# Nanobody substitutions against a bacterial hemerythrin-like protein

A tyrosine stands among acidic side chains on the largely helical surface considered here. It belongs to the target, a bacterial hemerythrin-like domain-containing protein, and the binder is a nanobody. All structures and binding outcomes are computational estimates, with none measured experimentally.

Target sequence: MALKWKEQYSTGVWWQDKQHKELFDRLGMLLDALEHSRVREDISTLFEYLESYAIRHFSSEEASMERTGYSGRRAHSGEHRRFLQELAALKSEFEEAATLALIIKVQRQLAEWFVSHIGNMDKSLGAFLRAQEAKHEAVVNC

Starting nanobody: DVQLQESGGGLVQAGGSLRLSCAASGSTDRIVAMGWWRQAPGKEREFVARILTNGVTKLADSVKGRFTISIDSAENTLALQMNRLKPEDTAVYYCFALDSRRYWGQGTQVTVSS

Modelled complex:
Amino acid sequence: MALKWKEQYSTGVWWQDKQHKELFDRLGMLLDALEHSRVREDISTLFEYLESYAIRHFSSEEASMERTGYSGRRAHSGEHRRFLQELAALKSEFEEAATLALIIKVQRQLAEWFVSHIGNMDKSLGAFLRAQEAKHEAVVNC
Amino acid sequence: DVQLQESGGGLVQAGGSLRLSCAASGSTDRIVAMGWWRQAPGKEREFVARILTNGVTKLADSVKGRFTISIDSAENTLALQMNRLKPEDTAVYYCFALDSRRYWGQGTQVTVSS
Repeated sequence: MALKWKEQYSTGVWWQDKQHKELFDRLGMLLDALEHSRVREDISTLFEYLESYAIRHFSSEEASMERTGYSGRRAHSGEHRRFLQELAALKSEFEEAATLALIIKVQRQLAEWFVSHIGNMDKSLGAFLRAQEAKHEAVVNC
Repeated sequence: DVQLQESGGGLVQAGGSLRLSCAASGSTDRIVAMGWWRQAPGKEREFVARILTNGVTKLADSVKGRFTISIDSAENTLALQMNRLKPEDTAVYYCFALDSRRYWGQGTQVTVSS
């Protein structure tokens, strides 16, 4: 199953949306490589490609939460740590043996998780960030 | 499709240095990594080094500390600096690029004499 960006995933914050689209693309590349039994070094490279960008993206969101004093920061950052832990575990499992079960785990534990994380956590952060911007504009125009 | 062209191979004395280059052309906008594999006579092709488009590198244990990989993202040109070369580094070196597929160059010969 191909993981594709849908407009319903938008948070309304342009840098979040841009980075979410990149993560969807990278998850899709990894799933495609696993499904087609690509060379082991290539799949390892795609795991690292995904991992490095996830770290960058989560750092961007966490910086914005700290800067703005977002009350959901602790819970949201906890979800980010869990994702990175799951990604590292799946990467290690792949290095032991690439199996059909691993493909299913990547789909469920990474791809489906990410869609749910957007809806449950990132949209709330996005709404907060947009509201902070509107307050700033109202103050400047007064 | 991506086309890859290697250059910079040759003959060098043990302890010497060479710099390999690889130019990428064609549909390069989705490349996620570039790197090098090598094949010594009578052996299977083996991984040497790769670099992600964000600059994160990986090198084989046998070349760590001696080889450096870099990319000029504006030119899509890959370089491999090979220092303190040993006779066991003698091989055909192949550039590769990865998007959803793996692309190979034609290879360039590196020969290290004792």

Numbering runs sequentially along each chain rather than following an antibody scheme. Each variant makes substitutions in the nanobody's binding loops (CDRs) and is compared with the best design so far. The starting design has no reliably modelled position on the target.

## V32I and A33S

What follows from enlarging one CDR1 side chain and giving its neighbor a hydroxyl?

Prediction: The pair is expected to be damaging, so the starting design stays. Neither version docks convincingly, leaving no contacts to explain the difference.

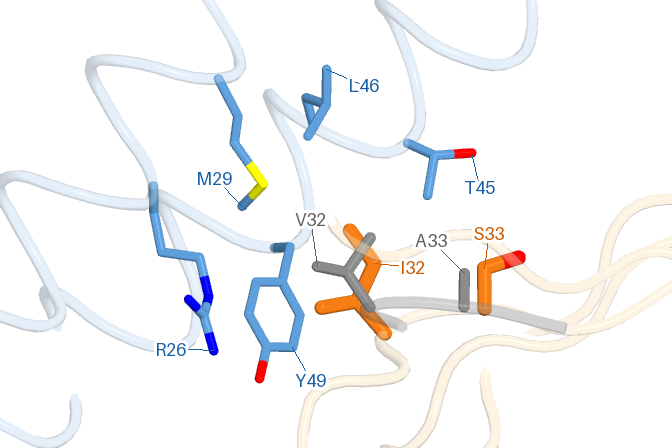
V32I and A33S with target M29, L46 and Y49; in all close-ups, old side chains are gray, new ones orange and target residues blue. These views use one predicted model apiece and draw its polar contacts as dashes; the text counts only contacts that most of the models share.

## S100R and R101D

What happens when CDR3 gains an arginine and the next position reverses charge?

Prediction: This is computed to be advantageous and becomes the best design so far. A credible complex emerges, in which binder R100 forms a salt bridge with target D25, lies against M29 and makes a backbone hydrogen bond with R38. Binder D101 only grazes target R38. Arginine's long, positively charged side chain suits an acid beside a methionine, although either substitution could contribute.

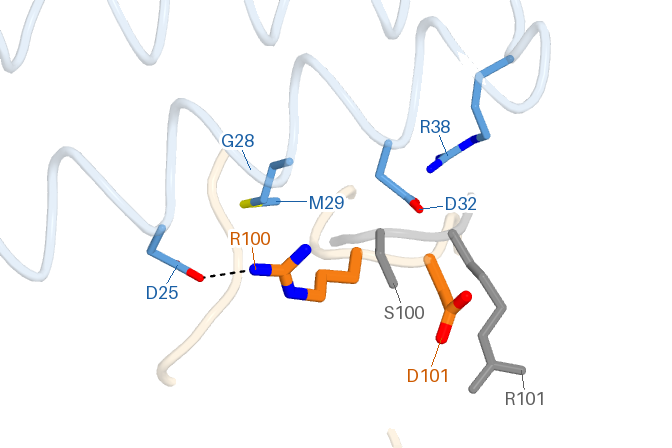
S100R and R101D with target D25, M29 and R38.

## R50K and L98N

How does the design fare with lysine in CDR2 and asparagine in CDR3?

Prediction: Severe damage is predicted, and the variant is dropped. Binder R50 had hydrogen-bonded to target T45 and paired with E48, while binder L98 rested against target D42, T45 and L46. No dependable binding position remains. Polar asparagine may replace leucine's hydrophobic surface poorly, but the two effects are not separated.

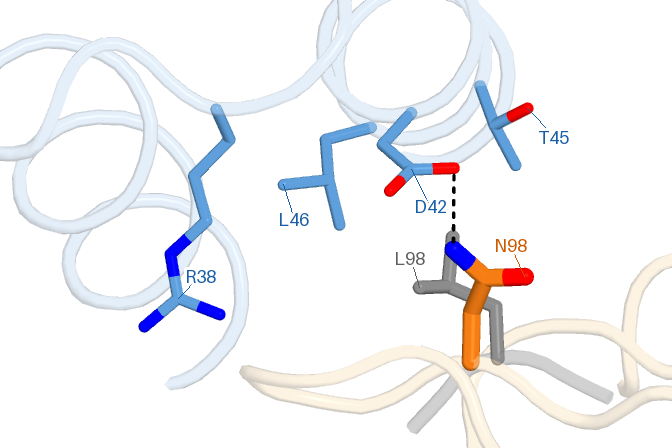
L98N with target D42, T45 and L46.

## V32A and R102K

What comes of trimming a CDR1 valine and exchanging basic residues in CDR3?

Prediction: The model finds this advantageous, and both substitutions are carried forward. Binder A32 keeps the valine's contact with target Y49 but gives up M29. Binder K102 preserves the salt bridge to target D42 and also lies against that residue. Either easier seating beside the tyrosine or closer packing at the acid might help.

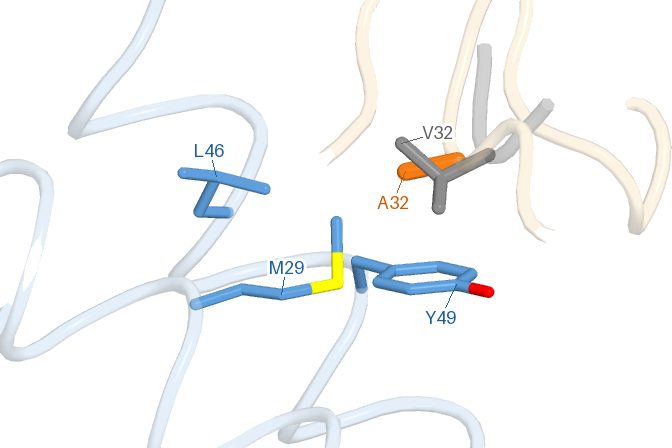
V32A with target M29 and Y49.

## T53R and K102R

What is the effect of arginines at binder positions 53 and 102?

Prediction: They are predicted to be tolerated, with essentially no change, and are not adopted. Position 53 skims target Y49 as either residue. Arginine at 102 matches lysine's packing and salt bridge with target D42, suggesting that either positive side chain serves.

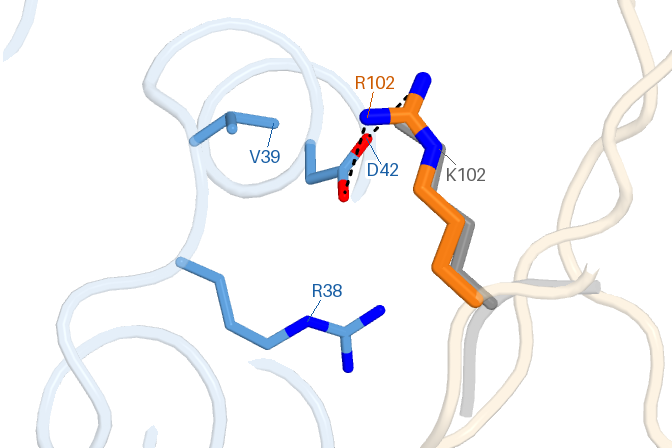
K102R with target R38, V39 and D42.

## V56Y and L98H

How do aromatic rings at binder positions 56 and 98 affect the complex?

Prediction: The computed effect is strongly damaging, and neither is kept. Binder V56 had only brushed target E48, whereas L98 fitted against target D42, T45 and L46. The variant cannot be placed reliably. A flat, polar histidine may suit leucine's spot badly, though the bulky tyrosine could also interfere.

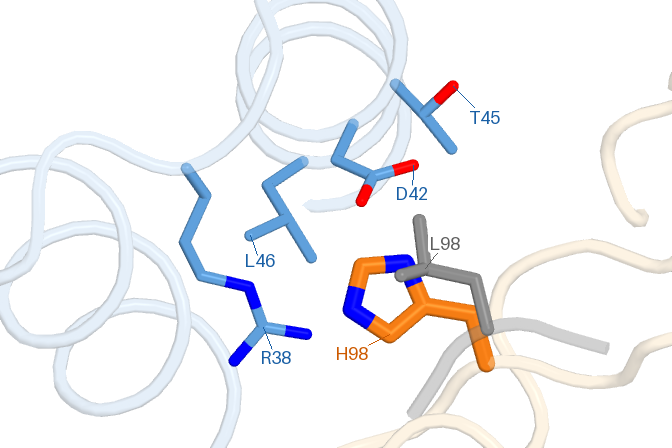
L98H with target D42, T45 and L46.

## T53A and L98A

What if binder positions 53 and 98 both shrink to alanine?

Prediction: This is expected to be highly damaging and is discarded. The modelled complex becomes unreliable. Binder T53 had little contact with target Y49, so the likelier cause is removing the leucine surface that meets target D42, T45 and L46.

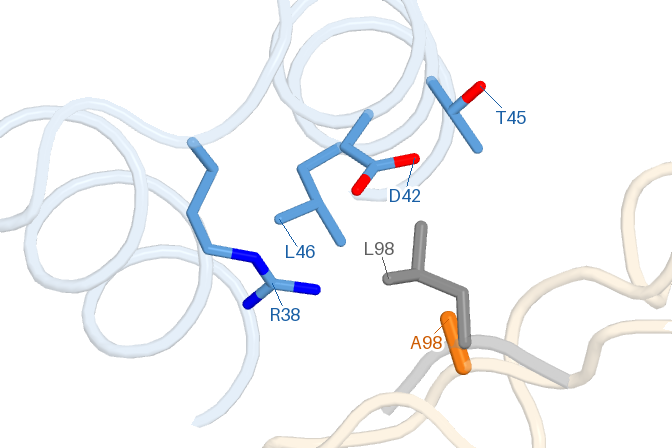
L98A, laid onto the earlier design's pose, with target D42, T45 and L46.

## N54D

What does turning a CDR2 amide into an acid do?

Prediction: N54D is predicted to be advantageous and joins the best design so far. A glancing contact with target S52 becomes a hydrogen bond. Aspartate has about the same reach as asparagine, and its charged oxygens are stronger acceptors for a serine hydroxyl, which plausibly explains the gain.

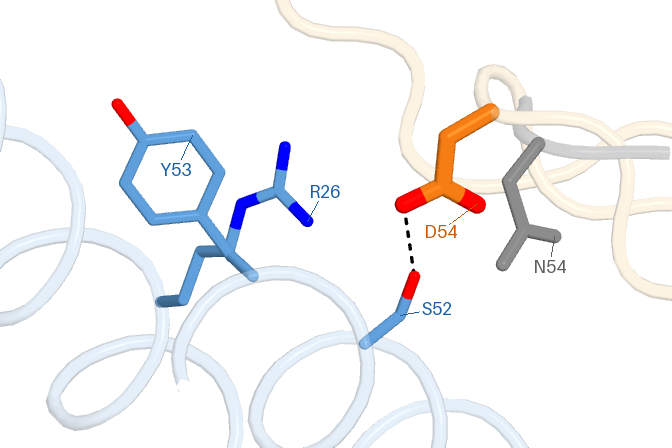
N54D with target R26, S52 and Y53.

## R50H and V56Y

How does CDR2 respond to a histidine and a tyrosine?

Prediction: The pair is modelled as very damaging and is set aside. Binder H50 lies against target T45 and hydrogen-bonds to E48, replacing arginine's hydrogen bond and salt bridge, respectively. Binder Y56, like valine, only skims target E48 and S52.

Elsewhere, binder K58 switches its salt bridge from target E41 to E48, binder F47 leaves target E41, and binder R30 loses its pairing with target E22. The shorter, mostly neutral histidine may let the whole interface shift, though tyrosine could share the responsibility.

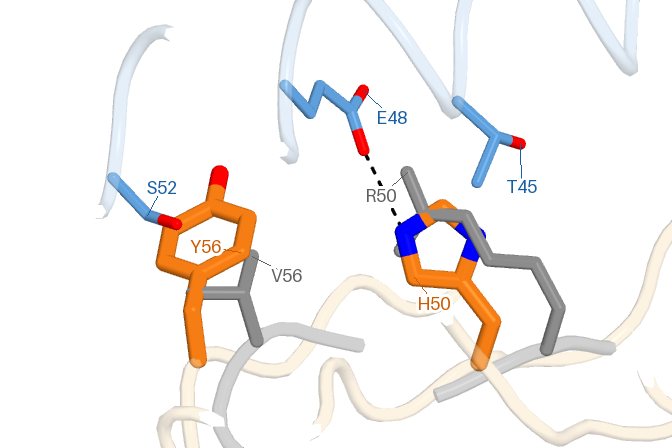
R50H and V56Y with target T45, E48 and S52.

## A32E and D99A

What happens when CDR1 gains an acid and CDR3 loses one?

Prediction: A strongly damaging result is computed, so the previous design stands. Binder A32 had sat against target Y49 and binder D99 had grazed target M29, but the variant finds no convincing placement. A long, charged glutamate may fit poorly beside the aromatic ring, although D99A could also matter.

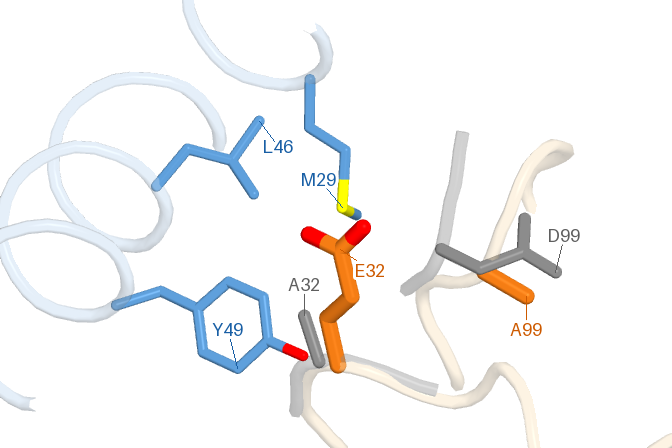
A32E and D99A, laid onto the earlier design's pose, with target M29, L46 and Y49.

## L98D

What does aspartate do in place of the CDR3 leucine?

Prediction: L98D alone is predicted to be severely damaging and is rejected. The fit against target D42, T45 and L46 disappears, along with any trustworthy docking. Aspartate probably both removes hydrophobic contact with target L46 and brings a repelling charge toward D42.

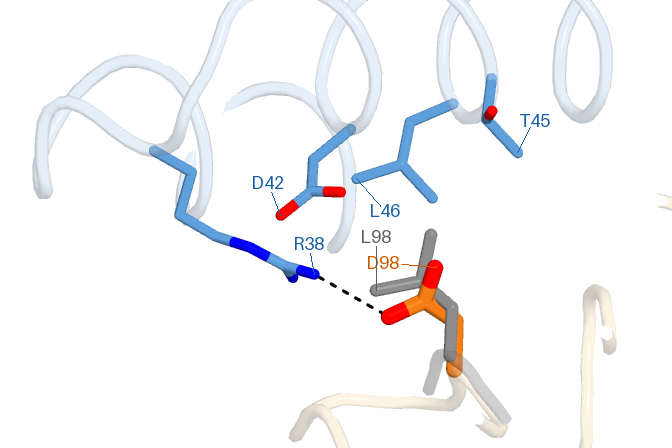
L98D with target D42, T45 and L46.

## D54E and L98V

What results from a longer acid at binder 54 and a shorter hydrophobic residue at 98?

Prediction: The combination is expected to be damaging and is not retained. Binder E54 trades the hydrogen bond with target S52 for a salt bridge to R26 and contact with Y49. Binder V98 only skims target R38, D42 and L46, suggesting that it lacks leucine's reach. Either change could account for the loss.

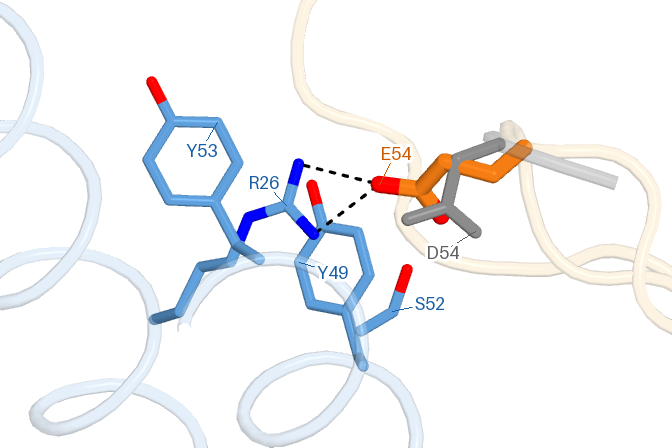
D54E with target R26, Y49 and S52.

## R50K

How does lysine perform at binder position 50 on its own?

Prediction: The model rates it damaging, so arginine stays. Lysine keeps the hydrogen bond to target T45 and the salt bridge to E48, while adding packing against T45 and a salt bridge to E41. These contacts do not explain the decline. Arginine's broad, flat charged group may offer better geometry.

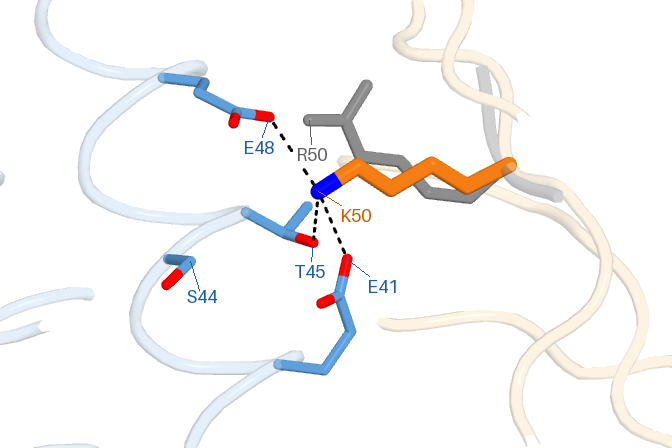
R50K with target E41, T45 and E48.

## I31V and L98F

What follows from a smaller CDR1 side chain and a phenylalanine in CDR3?

Prediction: Together they are computed to be damaging, and both are dropped. Binder V31 loses isoleucine's faint contact with target Y49. Binder F98 still meets target D42, T45 and L46, but binder R100 loses a salt bridge it had been making with target D32. The larger ring may nudge CDR3, though its effect is not isolated.

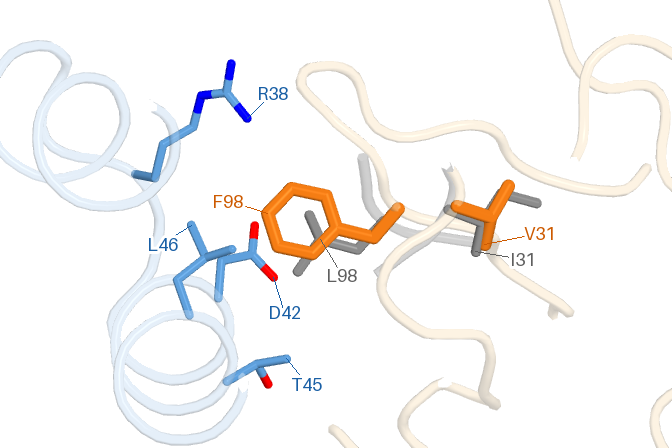
L98F and I31V with target D42, T45 and L46.

## R100Y and D101E

What happens with tyrosine at binder 100 and glutamate beside it?

Prediction: The pair is predicted to be tolerated, with no clear change, and the best design so far remains. Arginine's salt bridges to target D25 and D32 go, as do its hydrogen bonds involving D25 and R38. Binder Y100 instead lies across target G28, M29 and D32 and hydrogen-bonds to the M29 backbone. Position 101 still only grazes target R38. Aromatic packing appears to compensate for the lost charge pairing.

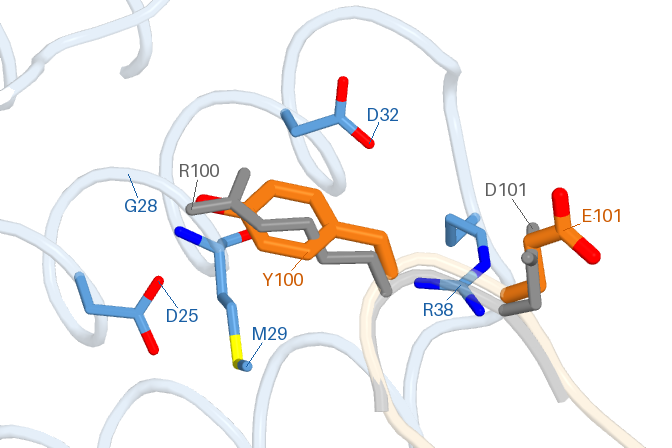
R100Y and D101E with target D25, G28, M29, D32 and R38.

## L98Y

How does tyrosine compare with leucine at binder position 98?

Prediction: It is expected to be damaging, and leucine is retained. Binder Y98 keeps contact with target L46 and both leans on and hydrogen-bonds to R38, but leaves D42 and T45. The new bond apparently does not repay the loss of leucine's compact fit.

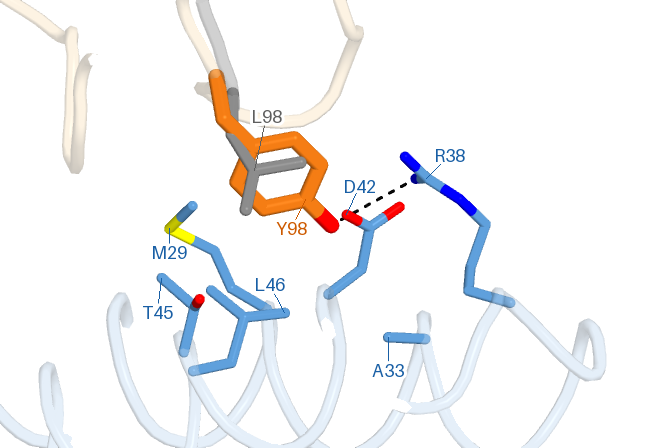
L98Y with target R38, D42, T45 and L46.

## R50I and L52F

What comes of making CDR2 more hydrophobic at these positions?

Prediction: The modelled outcome is severely damaging, and the variant is discarded. No reliable complex remains. Isoleucine cannot reproduce binder R50's polar bonds to target T45 and E48, and phenylalanine may crowd the spot where binder L52 rested against target E48.

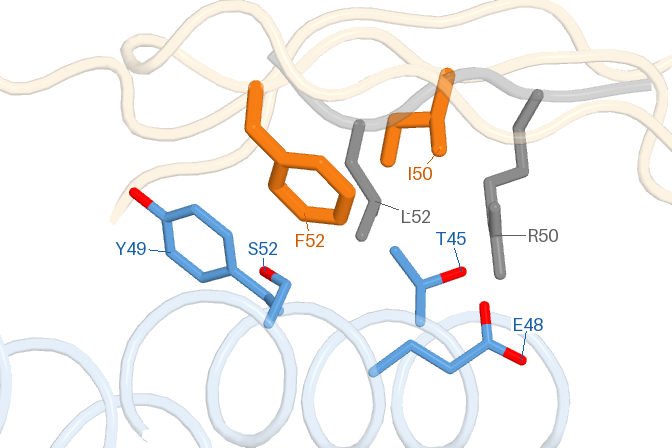
L52F and R50I with target T45, E48 and Y49.

## L52I and D99S

What is the effect of moving a side-chain branch in CDR2 and replacing a CDR3 acid with serine?

Prediction: This is predicted to be advantageous, and both substitutions are kept. Binder I52 extends leucine's contact with target E48 to include T45 and Y49. Binder S99 brushes target R38, where aspartate had brushed M29. Broader packing may help, as may removing a negative charge near an acidic surface.

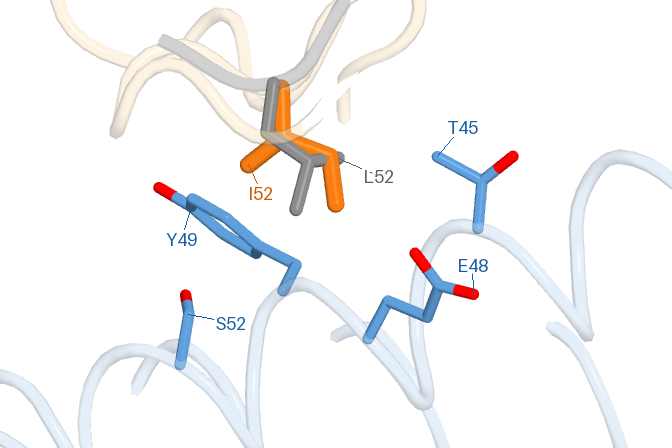
L52I with target T45, E48 and Y49.

## The resulting design

The best design overall carries V32A, L52I, N54D, D99S, S100R, R101D and R102K. It is predicted to bind far better than the start, with moderate confidence in the modelled interface.

Final nanobody: DVQLQESGGGLVQAGGSLRLSCAASGSTDRIAAMGWWRQAPGKEREFVARIITDGVTKLADSVKGRFTISIDSAENTLALQMNRLKPEDTAVYYCFALSRDKYWGQGTQVTVSS

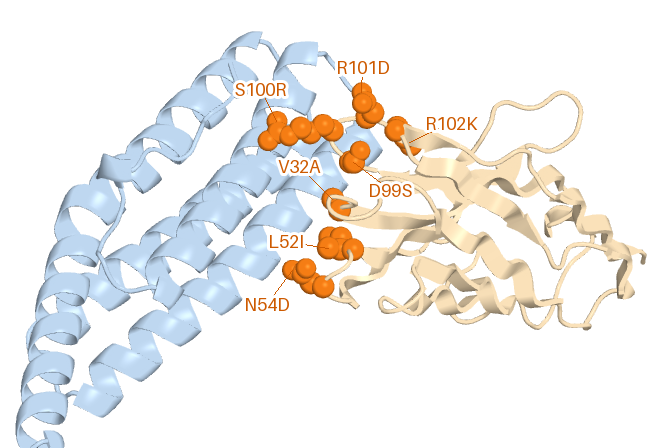
The whole final complex, with the target pale blue, the binder pale orange and side chains that differ from the start as orange spheres.

## What this target wants from a binder

The predictions favor positive side chains facing the target's acids. Binder R30 pairs with target E22 and D25, R50 with E48, K58 with E41, R100 with D25, and K102 with D42. Arginine is preferred at binder 50, while 102 appears to accept either lysine or arginine. Tyrosine looks workable at 100.

Alongside these charges, the models favor closely fitted nonpolar groups: binder L98 against target D42, T45 and L46, I52 against T45, E48 and Y49, and a small A32 against Y49. Binder framework residues W37 and F47 lie against target E41, although neither was varied. A short acid at binder 54 suits the hydroxyl of target S52.

The predictions argue most strongly against replacing binder L98, especially with aspartate, or giving up R50. Every variant with a smaller, polar or aromatic residue at 98 fares worse, as does every one that replaces the arginine at 50, although many carry a second substitution. Glutamate at binder 32 also warrants caution.